Scientist: The target is a bacterial protein annotated as a possible molybdopterin converting factor, subunit 1.

Target sequence: MIKVEFLGPIGLPPQDFDVKDFHSLKKELQKIPELEPWLATCAVACNDELLTSLDVEFCDGDRIVLLPPVCGG

Starting minibinder sequence: MLERIRRAMRRAGVSEREVERVIAIMRRALRESRGSPRLRRKVMEAMRIALSQLRLYGREGNPRAFRMLVNAVLRHGPNFHKALLIFRQ

Predicted starting complex, target first:
């Protein structure tokens, strides 16, 4: 079980996901319509360290943060 | 682009030392990507994303997010674009 935080303009509260790796997490995130505009451009942190690869397996209790760009406007 | 990023980091309270290190890394990434148009596009896109995130942090006052971004650039050097384009590698 991992906890995902959504920073900035996403506006979603933290959610828990029962996934073992980033690819599985991405599939679950794609089911959330509010995330659709952000998923192509977000950075992803695991335990406060930005990831550079999608080949990441999670441990129980890991904290994931999505960091979207600011929509201008 | 680099001047906009410099200003955004200063507004967010990033130290001058770290600002200059980040800018030097980004300038190096641009220089090293000149032989690869695909890599240069990735570096430029990552810089645009970084600027957007720094501006978000300035509006929201989120020092944790600033630190993660700055640390990613400092840790990965010219390869920082991999962290910012994780979904588009």
């Amino acid at each position: 079980m991992i906890k995902v935080e959504f920073l900035g303009p996403i506006g979603l509260p933290p959610q828990d996901f029962d996934v073992k790796d980033f690819h599985s997490l991405k599939k679950e995130l794609q089911k959330i319509p509010e995330l659709e505009p952000w998923l192509a451009t977000c950075a992803v942190a695991c335990n406060d360290e930005l990831l550079t690869s999608l080949d990441v397996e999670f441990c129980d209790g890991d904290r994931i943060v999505l960091l979207p760009p600011v929509c201008g406007g | 682009m680099l001047e906009r990023i410099r200003r955004a980091m200063r507004r967010a309270g990033v130290s001058e030392r770290e600002v200059e290190r980040v800018i030097a890394i980004m300038r190096r990434a641009l220089r090293e990507s000149r032989g690869s148009p695909r890599l240069r596009r990735k570096v430029m896109e990552a810089m645009r994303i970084a600027l957007s995130q720094l501006r978000l942090y300035g509006r929201e006052g989120n020092p944790r997010a600033f630190r993660m971004l700055v640390n990613a650039v400092l840790r990965h050097g010219p390869n920082f674009h991999k962290a910012l384009l994780i979904f588009r590698q």

Colleague: All structures and effects here come from computation, not from laboratory measurement.

Scientist: The first candidate is H76N/R88Q. Binder H76, in helix 4, rests against target T52, and R88, in the tail loop, against target A40. What happens?

Colleague: The pair is predicted to be advantageous and becomes the working design. N76 only grazes T52, while Q88 hydrogen-bonds to the backbone of A40. That bond may secure the tail, but neither mutation can be credited separately.

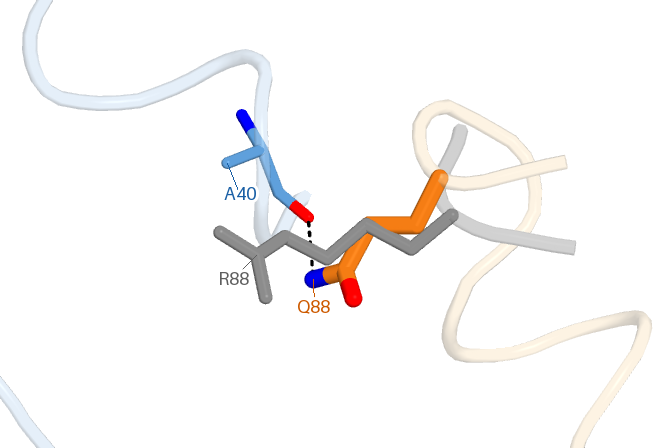
R88Q beside target A40, with the old side chain gray, the new one orange and the target blue. Here and below, any dashes link polar atoms that lie close in one sampled model; the text goes by what most predictions agree on, which may be fewer bonds.

Scientist: What about I49T/F87G? Binder I49, in helix 3, touches target T41, and F87, in the tail, sits among target F22, K26, L39, C42, V44 and L66.

Colleague: The predicted effect is negative, so neither is kept. T49 touches target P69 instead, and G87 makes a backbone hydrogen bond with target C42. Removing the ring probably leaves a largely hydrophobic pocket empty, though T49 may share the blame.

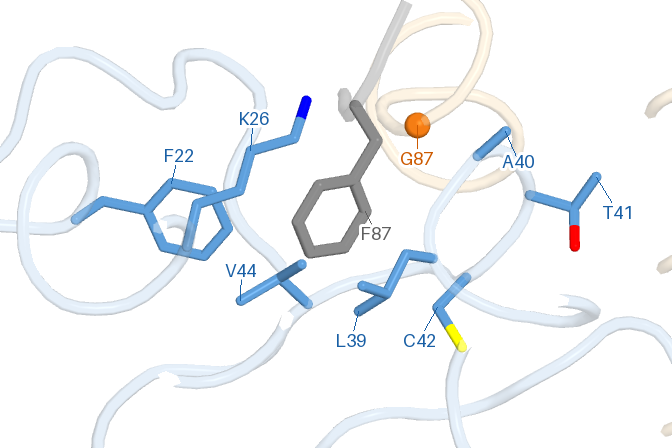
F87G with target F22, K26, L39, C42 and V44.

Scientist: And I49L alone, at that same contact with target T41?

Colleague: This candidate is more likely to bind, by the model, and I49L is carried forward. L49 keeps T41 and also reaches target P69. Leucine branches farther from the backbone than isoleucine, which may help it span the two.

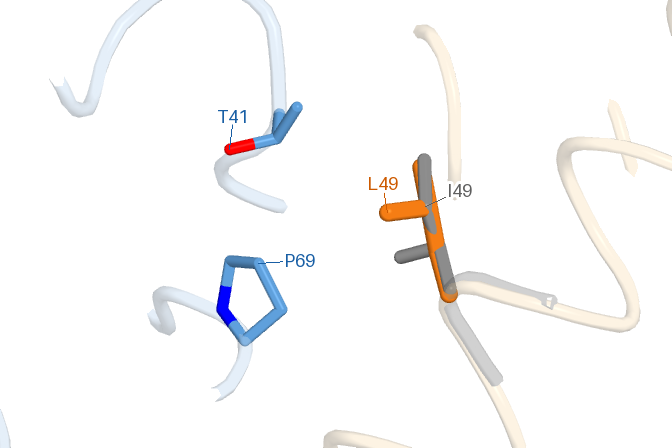
I49L with target T41 and P69.

Scientist: Binder Q53, in helix 3, hydrogen-bonds to the backbone of target L67 and lies against P68 and P69. How does Q53F fare?

Colleague: It is predicted to be severely damaging. F53 touches target A43, L67, P68 and P69, but the hydrogen bond is gone, as is one from binder S52 to the backbone of target V70. A rigid, bulky ring may keep the helix from seating properly.

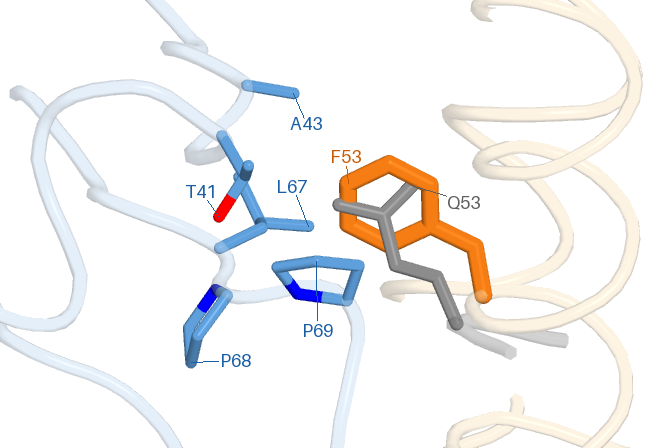
Q53F with target A43, L67, P68 and P69.

Scientist: Take A83D/I86Q. Binder A83, in helix 5, meets target L50, while I86, in the tail, contacts target F22, V44, T52, S53 and L54.

Colleague: The predicted effect is strongly negative. The binder cannot be placed reliably, so its new contacts are unknown. Burying a charge and an amide against nonpolar surface is probably costly, but their shares cannot be separated.

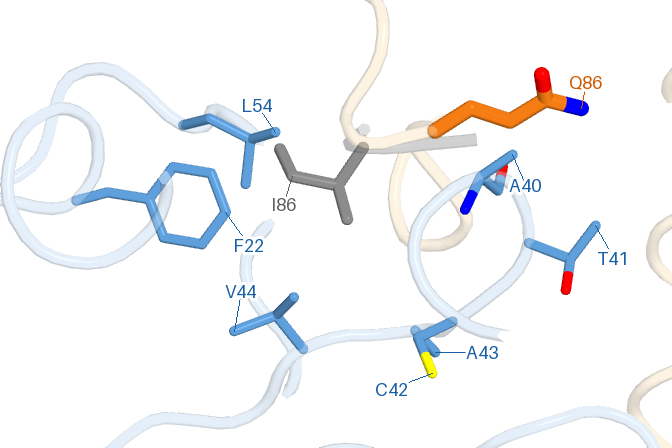
I86Q with target residues including F22, V44 and L54.

Scientist: Binder M68, in helix 4, lies against target D48 and L50. What does M68E do?

Colleague: It makes the design far less likely to bind, by the model, and no dependable arrangement of the complex emerges. Glutamate would plausibly be repelled by target D48 and E49, and it is a poor partner for a leucine.

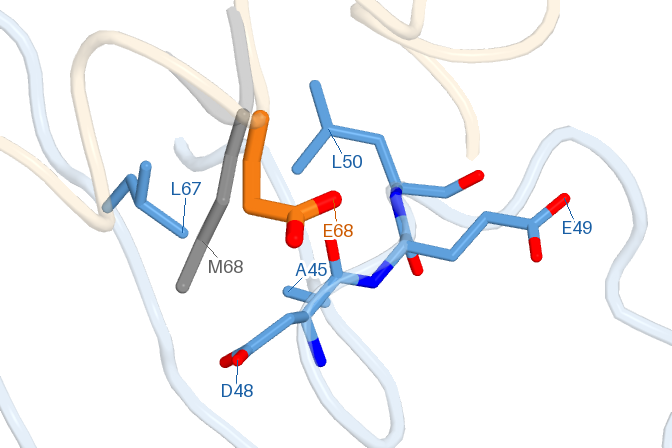
M68E overlaid on the earlier design's pose, with target D48, E49 and L50.

Scientist: How about L56W/A83N? Binder L56, in helix 3, touches target V70, and A83 touches target L50.

Colleague: Together they are predicted to be highly damaging. W56 adds target G8 and P9, and N83 hydrogen-bonds to the backbone of target L50 and L51. However, binder Y57 loses its hydrogen bond to target P68, and binder S52 and M68 lose contacts too. The larger side chains may gain their contacts at the expense of the surrounding fit.

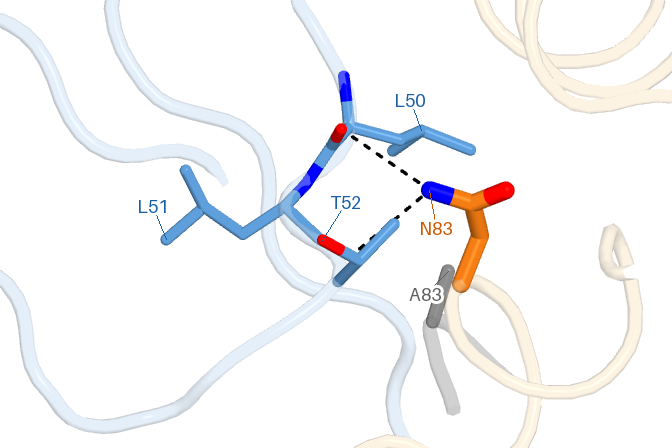
A83N with target L50, L51 and T52.

Scientist: Consider N76D/F87R. Binder N76 only brushes target T52, whereas F87 nestles among target F22, K26, L39, A40, C42 and V44.

Colleague: Here the predicted effect is large and negative. D76 remains peripheral. R87 hydrogen-bonds to the backbone of target L39, but gives up F22 and V44 and brings its positive charge near that of K26. Arginine seems ill suited to this pocket, although N76D could contribute.

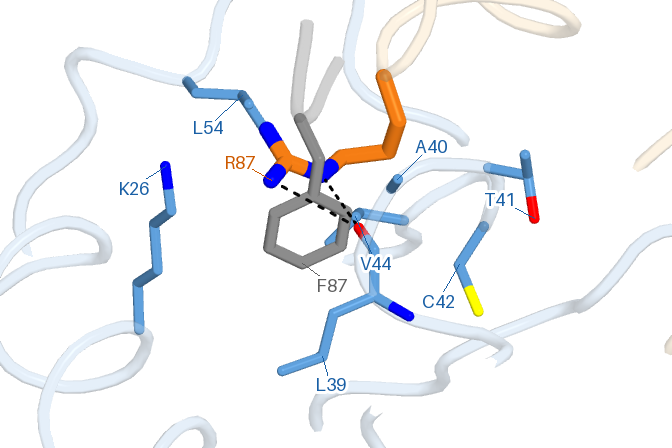
F87R with target residues including K26, L39, C42 and V44.

Scientist: Binder L69, in helix 4, has only slight contact with target L50 and L67. What comes of L69F?

Colleague: By the model, that candidate is much less likely to bind. F69 presses against target A43, L50 and L67, but binder Q53 loses its bond to L67, forming one to target P68, and binder S52 leaves target P69. The ring may act as a wedge that displaces helix 3.

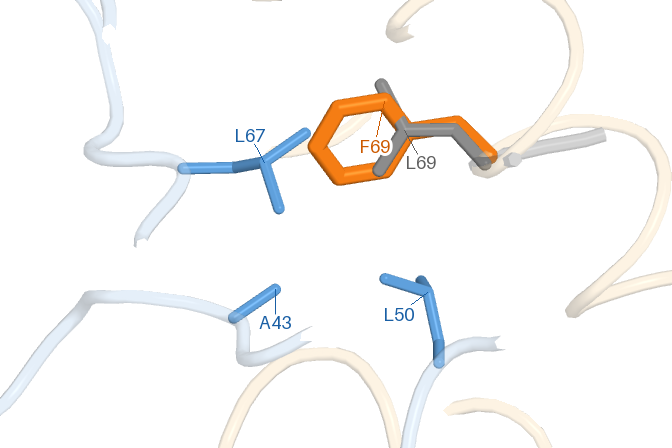
L69F with target A43, L50 and L67.

Scientist: Binder Y57, in helix 3, touches target L7 and L67 and hydrogen-bonds to the backbone of P68. What is the effect of Y57F?

Colleague: It is predicted to be damaging. F57 keeps both leucine contacts but lacks the hydroxyl for the hydrogen bond. Since no other contact changes, that bond is the likely source of tyrosine's advantage.

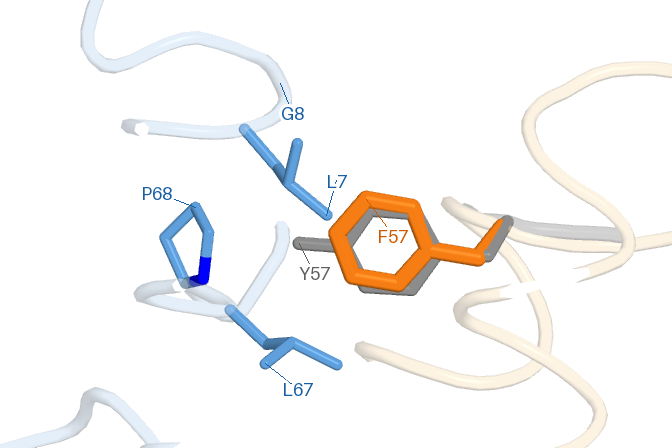
Y57F with target L7, G8, L67 and P68.

Scientist: And Y57F/K82E, which also changes binder K82, a helix 5 residue lying against target T52?

Colleague: The predicted effect is strongly negative. F57 again lacks the hydrogen bond, while E82 still touches T52. Because Y57F alone costs less, K82E appears to add harm. The contacts do not show why, though extra negative charge near an acidic target loop is one possibility.

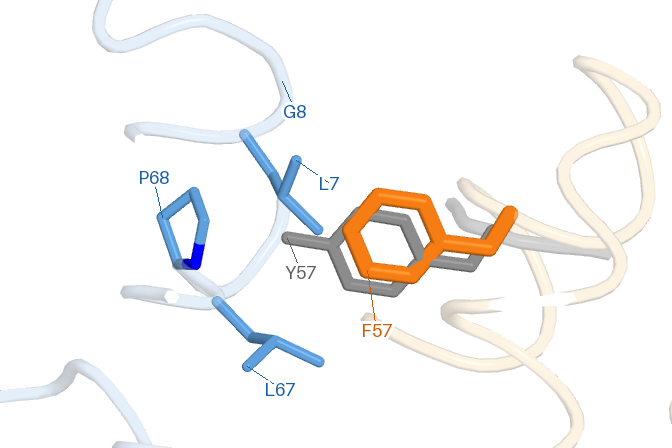
Y57F, from Y57F/K82E, with target L7, G8, L67 and P68.

Scientist: Binder R64, in helix 4, forms a salt bridge with target D48 but also sits near the positive target R63. How does R64D turn out?

Colleague: Reversing the charge is predicted to be very damaging. D64 makes no lasting contact with the target. Losing the attraction to D48 apparently outweighs any relief from repulsion by R63.

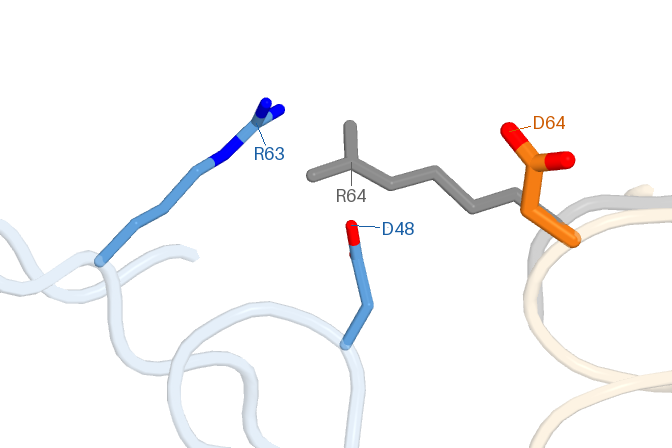
R64D with target D48 and R63.

Scientist: Binder L84, in helix 5, just skims target T41 and C42. What about L84F?

Colleague: The predicted effect is positive, and L84F joins the working design. F84 lightly touches those same residues and target L50. Such faint contacts do not really explain the gain, though the ring may fill spare room or support the binder's own fold.

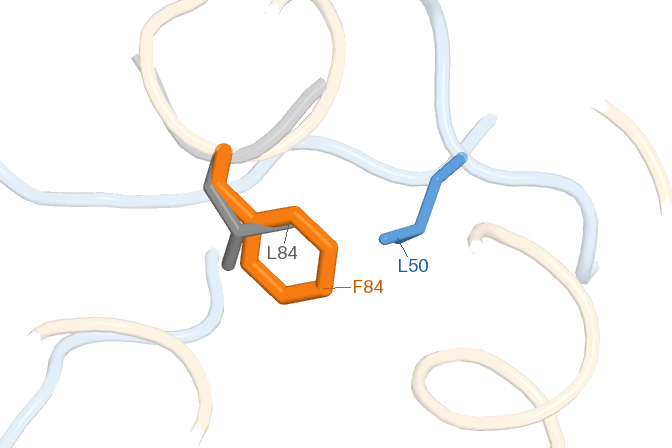
L84F with target L50.

Scientist: Binder A72, in helix 4, sits against target L50. What happens with A72W?

Colleague: Binding becomes far less likely, by the model, which finds no trustworthy placement for the binder. Alanine probably permits a close approach to L50 that leaves no space for tryptophan.

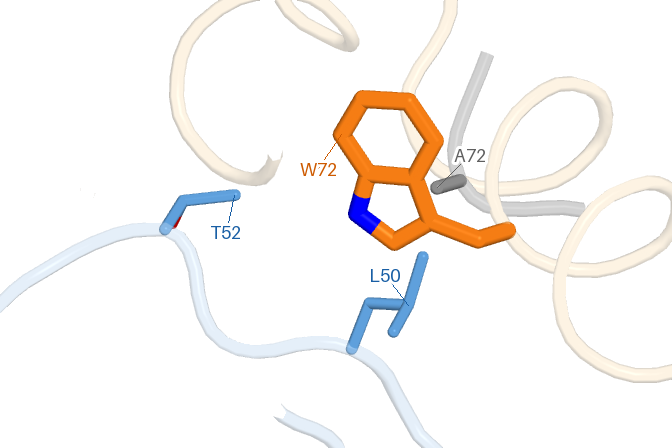
A72W with target L50 and T52.

Scientist: What of Y57F/M68K? Binder Y57 touches target L7 and L67 and bonds to P68, and binder M68 now contacts target D48.

Colleague: This combination is predicted to be severely damaging. F57 touches P68 without the hydrogen bond, while K68 contacts target A45 and forms a salt bridge with D48. Y57F alone does less harm, albeit without L84F, so lysine probably adds a cost. With glutamate also faring poorly, position 68 may be too enclosed for either charge.

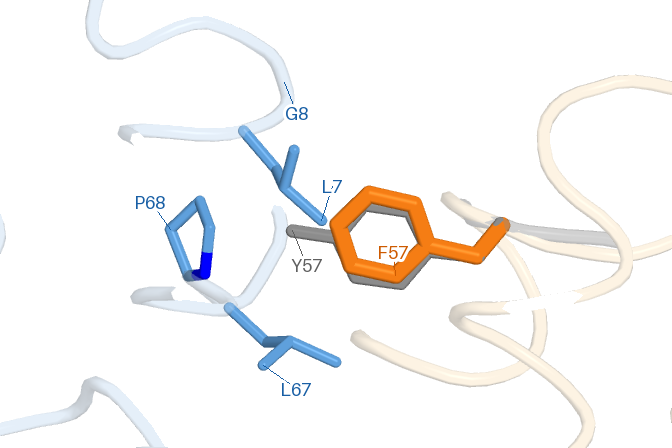
Y57F, from Y57F/M68K, with target L7, G8, L67 and P68.

Scientist: How does Q53M/F66I compare? Binder Q53 bonds to the backbone of target L67 and touches P68 and P69, while binder F66, in helix 4, has no consistent target contact.

Colleague: The pair is predicted to be tolerated, with essentially no change, so the working design stays. M53 loses the hydrogen bond but keeps both prolines and adds target A43, and I66 stays out of the interface. Unless I66 is compensating, a flexible nonpolar chain seems able to replace glutamine where a rigid ring cannot.

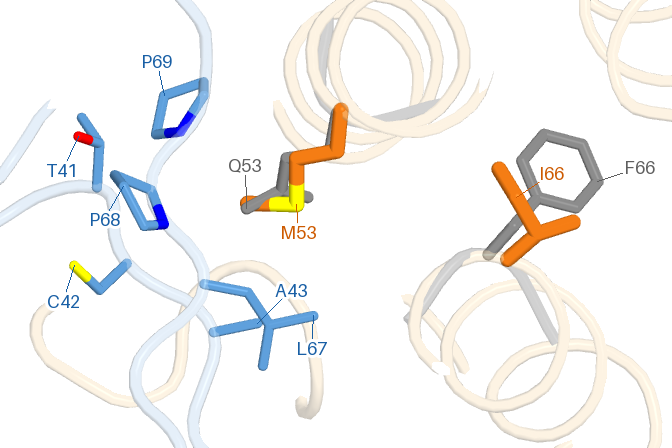
Q53M/F66I with target A43, L67, P68 and P69.

Scientist: Which design comes out best overall?

Colleague: The one carrying I49L/H76N/L84F/R88Q. By the model, it is far more likely to bind than the starting design, and its interface is predicted with confidence.

Its sequence is: MLERIRRAMRRAGVSEREVERVIAIMRRALRESRGSPRLRRKVMEAMRLALSQLRLYGREGNPRAFRMLVNAVLRNGPNFHKAFLIFQQ

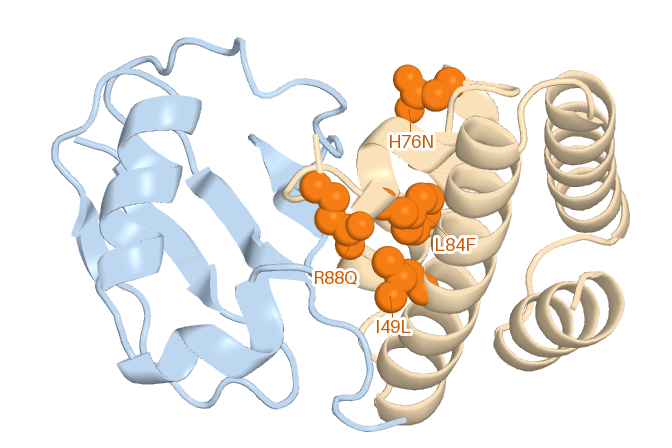
The whole final complex, with the target pale blue, the binder pale orange and side chains that differ from the start as orange spheres.

Scientist: So what does this target want from a binder?

Colleague: The predictions favor closely fitted nonpolar contacts supported by a few polar ones. In the binder's tail, that means hydrophobic I86 and aromatic F87 against the patch around target F22 and V44, with Q88 and Q89 bonding to the backbone of target A40 and T52.

Along the target stretch from L67 to V70, they favor leucine at binder positions 49 and 56, a flexible glutamine or perhaps methionine at 53, and tyrosine at 57 for its hydroxyl. Around target D48 and L50, they favor a positive arginine at binder position 64, uncharged methionine at 68, leucine at 69, and a small alanine at 72 and probably 83. Phenylalanine is preferred to leucine at 84.

They disfavor aromatic bulk at binder positions 53, 69 and 72, and acidic residues at 64, 68 and probably 82. From paired mutations only, they also argue against lysine at 68, tryptophan at 56, and stripping the hydrophobic side chains from 86 and 87. A new contact or salt bridge is no assurance of better predicted binding, especially if the neighboring fit suffers.